# A nanobody against an MpsC domain, step by step

Our starting design is a 116-residue nanobody that lays its three CDR loops and part of its framework against the Na+-translocating membrane potential-generating system MpsC domain-containing protein from Pleurocapsales. Every structure and binding effect here is computed; nothing is measured.

The target: MNKKVIRTKEIENLLSQKIRDAYQDRLEHKLDKVSYKLFDHTLVVMLEGITTSPEKVLRNNDRIYLANQVREVIDNVMQSQIQEIIEEVFDIKVVDFLSDTTIDNNLTGAIAIFEFKPNSI

The starting binder: QVQLVESGGGLVRTGGSLRLSCAASGSLYLIYSMKWYRQAPGLQREWIATILGEENRYYASSVEGRFTGSRENEETVYLYLNNLEPEDTAVYYCEVKDVLLSERYWGQGTQVTVSS

Here is the predicted structure of the unmutated complex.
């Protein structure tokens, strides 16, 4: 008989947990930190600690082009997972999703644009 | 198990105000988004407001500036209807999704009638 209404901190923890689980399940990789900020119709998500060990090996051996190709594939696969998680957690449709990774800063940034009007109206 | 109950509807004159409430009975675990809809006779249900978390509120253009959603506590959400017009006459519903259980719940609605 537990009643629970989500506060912002609790939703942030849930979002972080689901994103971490996705990286662990898909890449066997542990993120350092997940944070977010909701502004108007826009959710900004920041992922810290995204560079995988294979990518570090490739870059350390001057295989930069190959490391970039690996990163692009990782980002594309994870982008759809992150978008699905956001839609589930916030119960909201994402109409645009943009992400990019700055390897030097070990950081992926993502921007989700929300649509609050349900499709089935 | 879980029931949503809308209340606070009634008959008001044009320009009047009402406060609708949506309260849950039963066990809800993780609710982040609460939505308000209305349905006028013979029309499809219309989304009018989303109350997202503690601070974010979004409204359909037809009611923006006149309607305000608020969260009173863990169990109750309000929708303040101001400057009501006859076109606002409808049955008003709330909807929630329990994110942990992945289940949606609807109330039975509360009637709002705005007279000239």
């Amino acid at each position: 008989m537990n009643k629970k209404v989500i506060r912002t901190k609790e939703i942030e923890n849930l979002l972080s947990q689901k994103i971490r689980d996705a990286y662990q399940d898909r890449l066997e990789h542990k993120l350092d930190k997940v944070s977010y900020k909701l502004f108007d119709h826009t959710l900004v998500v920041m992922l810290e600690g995204i560079t995988t060990s294979p990518e570090k090996v490739l870059r350390n051996n001057d295989r930069i082009y190959l490391a970039n190709q690996v990163r692009e594939v990782i980002d594309n696969v994870m982008q759809s997972q992150i978008q699905e998680i956001i839609e589930e957690v916030f119960d909201i449709k994402v109409v645009d999703f943009l992400s990019d990774t700055t390897i030097d800063n070990n950081l992926t940034g993502a921007i989700a644009i929300f649509e609050f009007k349900p499709n089935s109206i | 198990q879980v029931q949503l109950v809308e209340s606070g509807g009634g008959l008001v004159r044009t320009g009047g105000s009402l406060r609708l409430s949506c309260a849950a009975s039963g066990s809800l675990y993780l609710i982040y988004s609460m939505k308000w809809y209305r349905q006028a006779p013979g029309l499809q249900r219309e989304w009018i407001a989303t109350i997202l978390g503690e601070e974010n509120r979004y409204y359909a253009s037809s009611v923006e500036g006149r309607f305000t959603g608020s969260r009173e506590n863990e169990e109750t959400v309000y929708l303040y209807l101001n400057n009501l017009e006859p076109e606002d006459t409808a049955v008003y519903y709330c909807e929630v999704k329990d994110v942990l259980l992945s289940e949606r719940y609807w109330g039975q609605g509360t009637q709002v009638t705005v007279s000239s």

Numbering is sequential along each chain, without an antibody scheme. In CDR1, binder L30 rests on target I6 and L14, and binder Y32 on target I11 and F90. Binder K35 and R104 form salt bridges with target D91, while binder W47 and Y58 meet target F116.

## Step 1: Y58I

With Y58I, the predicted association deteriorates. This CDR2 tyrosine lies against target D40, H41 and F116 and hydrogen-bonds to the D40 backbone. Isoleucine yields no reliable pose; its branched shape may fit poorly here. We keep the starting design.

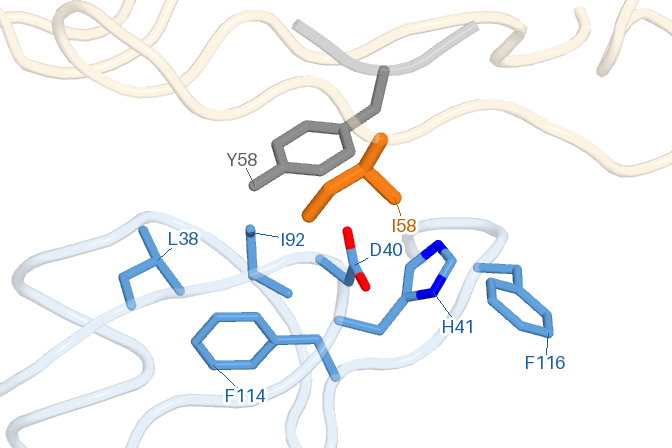
Y58I, with the old side chain gray, the new one orange, and target residues including D40, H41 and F116 blue. These views use one predicted model apiece and draw its polar contacts as dashes; the text counts only contacts that most of the models share.

## Step 2: L28Q/S33R

With L28Q/S33R in place, the binder is expected to bind far worse. In CDR1, L28 only grazes target K3 and K4, and S33 target F90 and D91. The variant cannot be placed confidently. Arginine may crowd the interface, but we cannot separate the replacements, and we drop both.

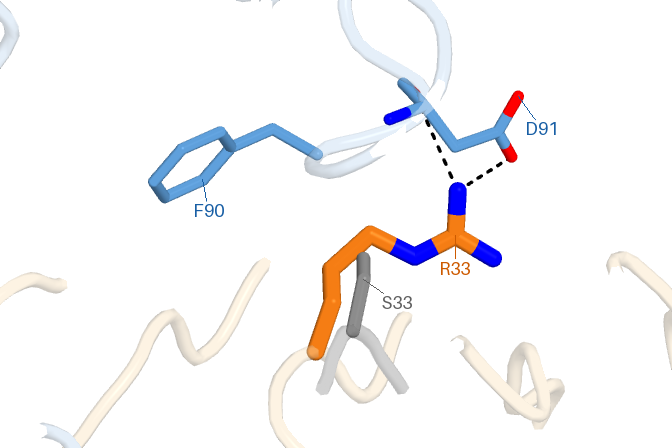
S33R beside target F90 and D91.

## Step 3: S33D

S33D renders the modelled binder far less sticky. Serine's light touch on target F90 and D91 gives way to an uncertain pose. A likely reason is repulsion, since aspartate brings negative charge toward D91. Serine stays.

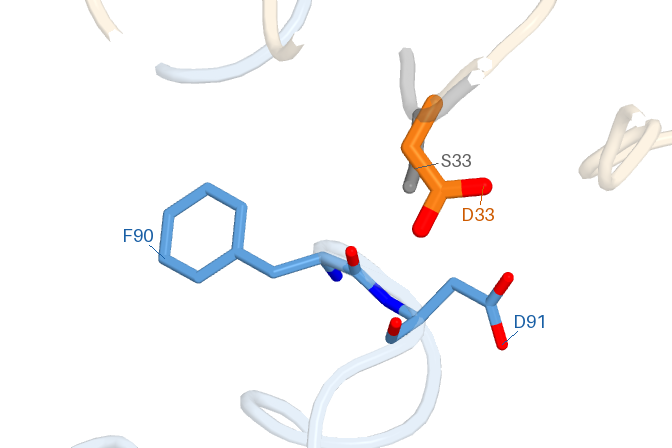
S33D laid onto the earlier pose, beside target F90 and D91.

## Step 4: E54S/S102V

E54S/S102V seems unfavorable to predicted binding. E54 in CDR2 brushes target T8, and S102 in CDR3 brushes target E88. Such faint contacts do not explain the loss, and the variant offers no dependable pose. Neither replacement goes forward.

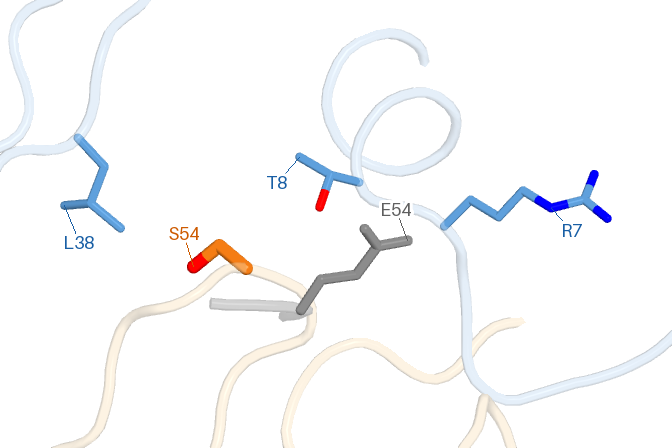
E54S near target R7, T8 and L38.

## Step 5: Y32D

Carrying Y32D, the binder is expected to fall far short of the running best. The CDR1 ring sits against target I11 and F90. Aspartate leaves the pose unresolved, probably because a small charged group cannot cover that hydrophobic patch. We retain tyrosine.

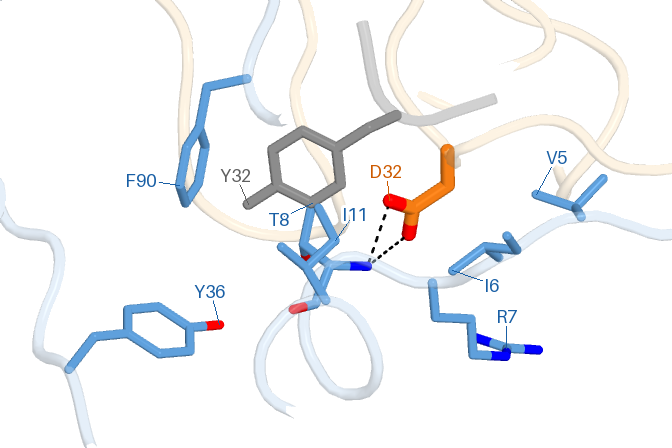
Y32D among target residues including I6, I11 and F90.

## Step 6: Y29P

Per the model, Y29P probably impairs recognition severely, so we set it aside. Binder Y29 hardly reaches target K4, leaving little contact to lose, yet the variant has no trustworthy pose. Proline restricts the backbone and lacks an amide hydrogen, which may distort CDR1.

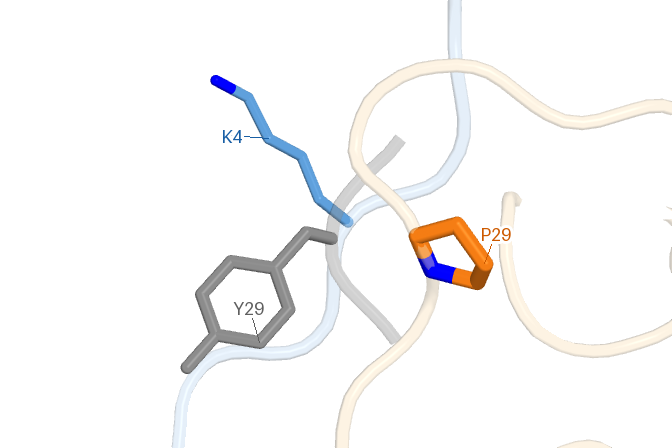
Y29P laid onto the earlier pose, near target K4.

## Step 7: L30Q

With L30Q, the computed association weakens. This CDR1 leucine nestles against target I6 and L14, and with glutamine the placement becomes uncertain. A polar amide presumably suits those greasy neighbors less well. The starting design remains the running best.

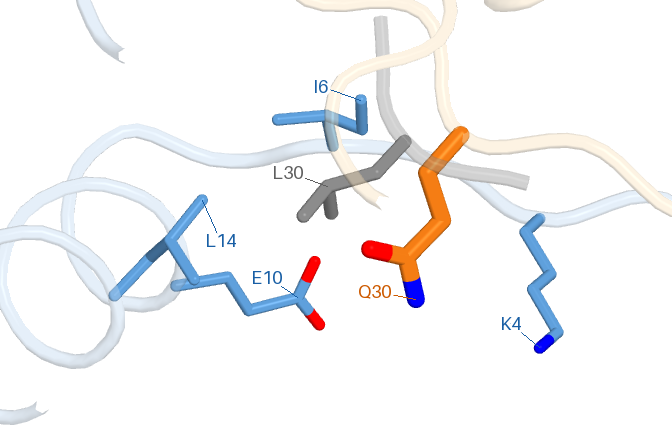
L30Q with target K4, I6, E10 and L14.

## Step 8: Y29S

With Y29S in place, the modelled binder plausibly binds better. Where tyrosine skims target K4, serine makes a backbone hydrogen bond to target R7. Elsewhere, binder K35 gains packing against target D91, and binder E54 against target I6. Binder E74 trades its contact with target V5 for a backbone-to-backbone hydrogen bond with target K4.

Serine, unlike proline, may let CDR1 settle more comfortably. This becomes the running best.

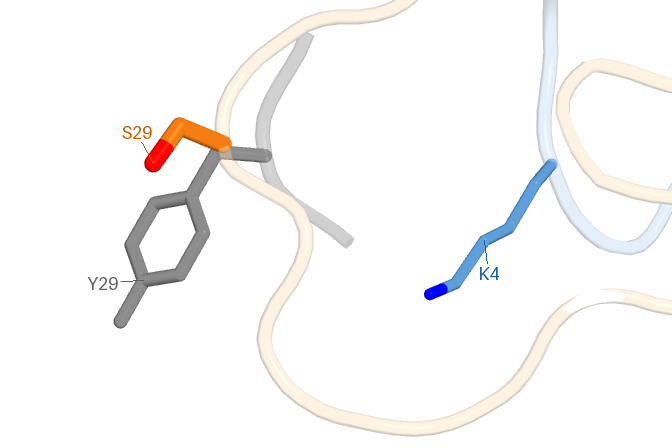
Y29S near target K4.

## Step 9: S33A/Y59I

S33A/Y59I leaves the binder about as sticky in the prediction. At CDR1 position 33, alanine still grazes target F90 but no longer D91. CDR2 position 59 makes no lasting contact either way. The serine hydroxyl looks dispensable here, though we carry neither replacement forward.

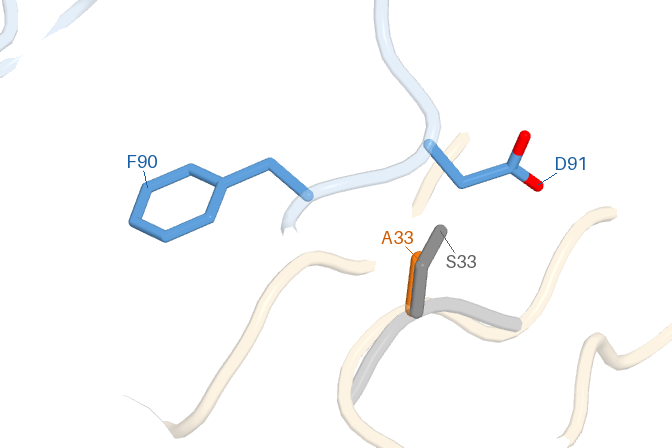
S33A beside target F90 and D91.

## Step 10: L52K

Placed in the running best, L52K seems highly unfavorable to computed binding. This CDR2 leucine leans on target F90, whereas the lysine variant finds no convincing pose. Burying a charge against an aromatic ring may be too costly here. Leucine stays.

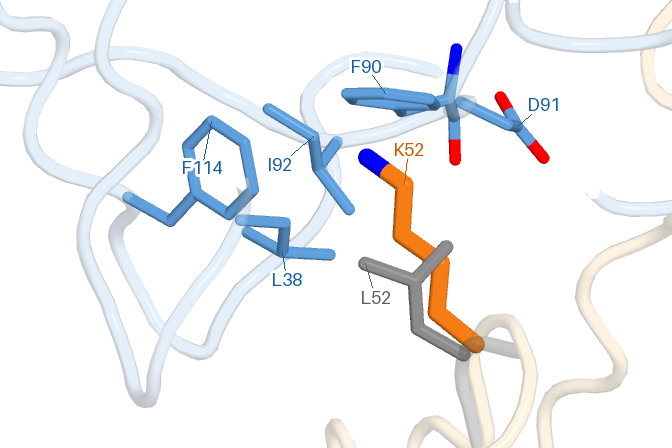
L52K laid onto the earlier pose, near target F90, I92 and F114.

## Step 11: Y32R

As long as Y32R is included, the binder is predicted to trail the running best badly. The tyrosine now touches target I6, T8, I11 and F90; arginine gives no reliable placement. Since both charges fare poorly, this patch probably prefers a neutral ring, and we keep it.

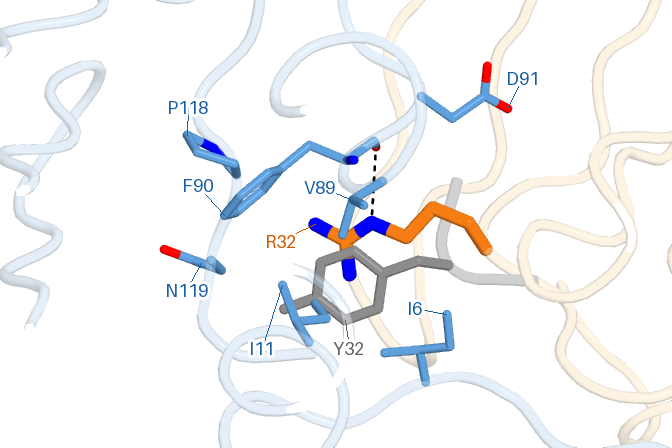
Y32R near target I6, I11, V89 and F90.

## Step 12: N56H/R57V

Per the model, N56H/R57V probably enhances recognition. At CDR2 position 56, histidine rests on target L38 just as asparagine does, while position 57 has no steady contact before or after. The ring may cover L38 better, or valine may steady the loop, but the contacts do not settle which. Both join the running best.

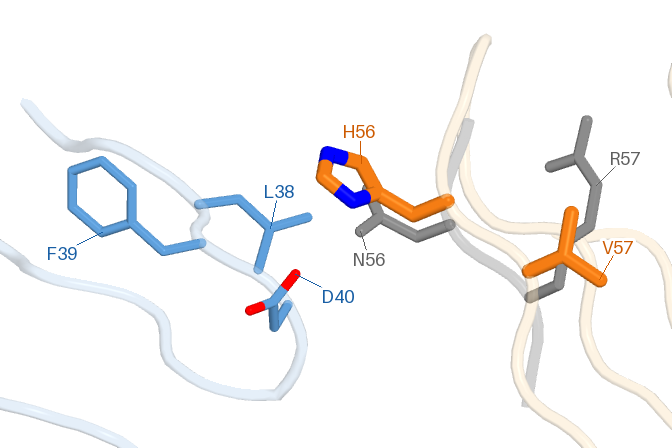
N56H/R57V with target L38, F39 and D40.

## Step 13: E54D

With E54D, the modelled association deteriorates. In CDR2, glutamate reaches target I6, while the shorter aspartate only brushes target L38. Binder T50 and L52 gain contact with target I92, but binder Y32 loses target T8, and binder E74 loses its hydrogen bond and packing with target K4. The charge is unchanged, so reach probably matters. We keep glutamate.

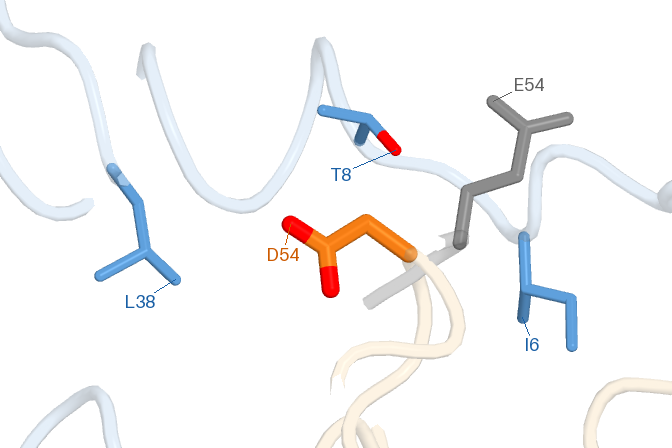
E54D with target I6, T8 and L38.

## Step 14: K35N/H56V

With K35N/H56V in place, we get far worse predicted binding. K35 in CDR1 holds target D91 through a salt bridge, packing and a hydrogen bond to its backbone; H56 in CDR2 lies on target L38. The new pose is uncertain. Asparagine cannot form that salt bridge, but either replacement could be responsible, and both are dropped.

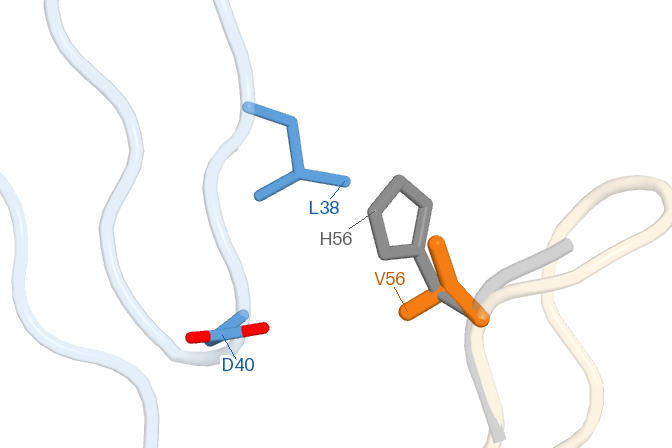
H56V laid onto the earlier pose, beside target L38 and D40.

## Step 15: Y32Q

Y32Q makes the computed binder far less sticky. Glutamine keeps target I6 and hydrogen-bonds to the backbones of target E88 and V89, but gives up packing on T8, I11 and F90.

The pose shifts. Binder L30 moves from target R7 and E10 to K4 and I6, binder I31 gains a backbone hydrogen bond with target K4, and binder S29 loses its bond to target R7. New hydrogen bonds apparently cannot make up for the ring, so tyrosine stays.

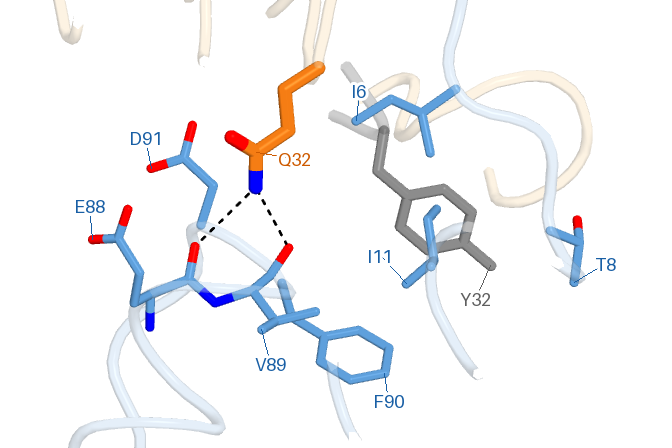
Y32Q with target I6, I11, E88, V89 and F90.

## Step 16: Y58F

Y58F seems roughly inconsequential for predicted binding. The CDR2 ring loses its hydrogen bond and packing with target D40, keeps H41 and F116, and picks up I92 and F114. Either the hydroxyl contributes little or the new packing compensates. The running best is unchanged.

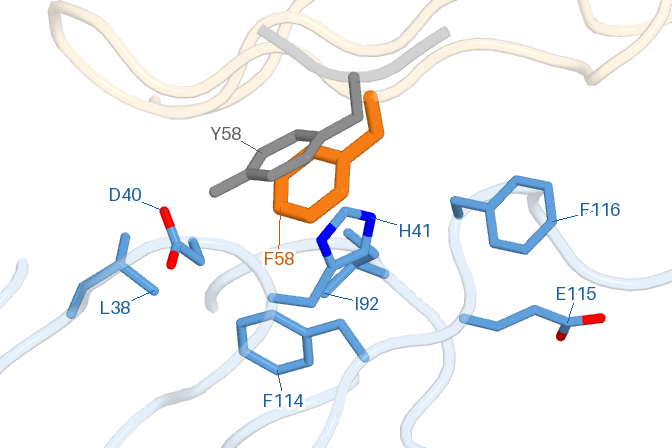
Y58F with target D40, H41, I92, F114 and F116.

## Step 17: Y58G

With Y58G included, the binder is expected to outbind the running best. Glycine surrenders tyrosine's contacts with target D40 and H41 and scarcely reaches F116. However, binder T50 now hydrogen-bonds to the backbone of target F116, binder L52 packs against that residue, and binder K35 meets target P118.

Removing the side chain may let its neighbors approach, which isoleucine and phenylalanine would not allow. We carry Y58G forward.

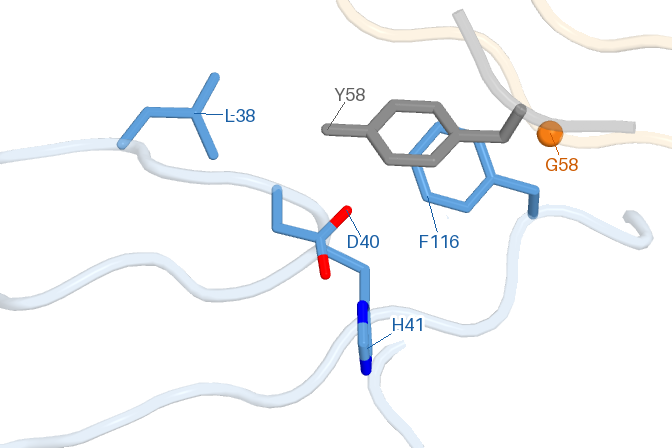
Y58G with target L38, D40, H41 and F116.

## What this target wants

The best design overall carries Y29S/N56H/R57V/Y58G. It is predicted to bind far better than the start, with a confidently modelled interface.

Its sequence: QVQLVESGGGLVRTGGSLRLSCAASGSLSLIYSMKWYRQAPGLQREWIATILGEEHVGYASSVEGRFTGSRENEETVYLYLNNLEPEDTAVYYCEVKDVLLSERYWGQGTQVTVSS

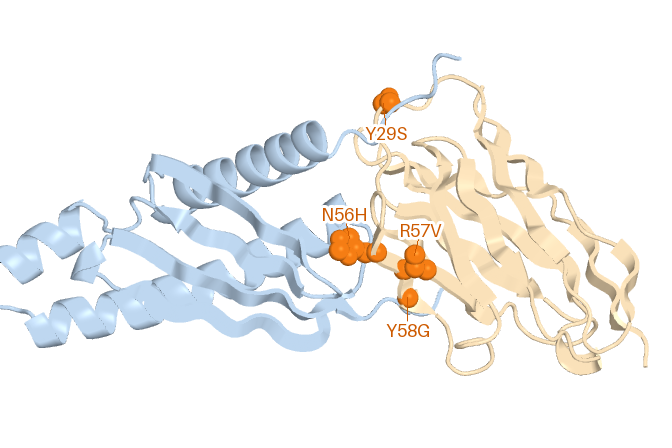
The final complex, with the target pale blue, the binder pale orange and side chains that differ from the start as orange spheres.

The predictions favor hydrophobic cover: leucine at binder position 30 against target I11, tyrosine at 32 over target I6, I11 and F90, and leucine at 52 against target F90, F114 and F116. Framework W47, never varied, covers target F116 through P118.

Around target D91, the modelled interface keeps the positive charges of binder K35 and R104, although neither is tested alone. At binder position 54, the predictions prefer glutamate's reach toward target I6. They also favor small residues in the right places: serine at 29, serine or alanine at 33, and glycine at 58. Histidine at 56 and valine at 57 are supported only as a pair.

On the binder, the predictions advise against charged or amide replacements for Y32, glutamine at 30, lysine at 52, aspartate at 33, proline at 29 and isoleucine at 58.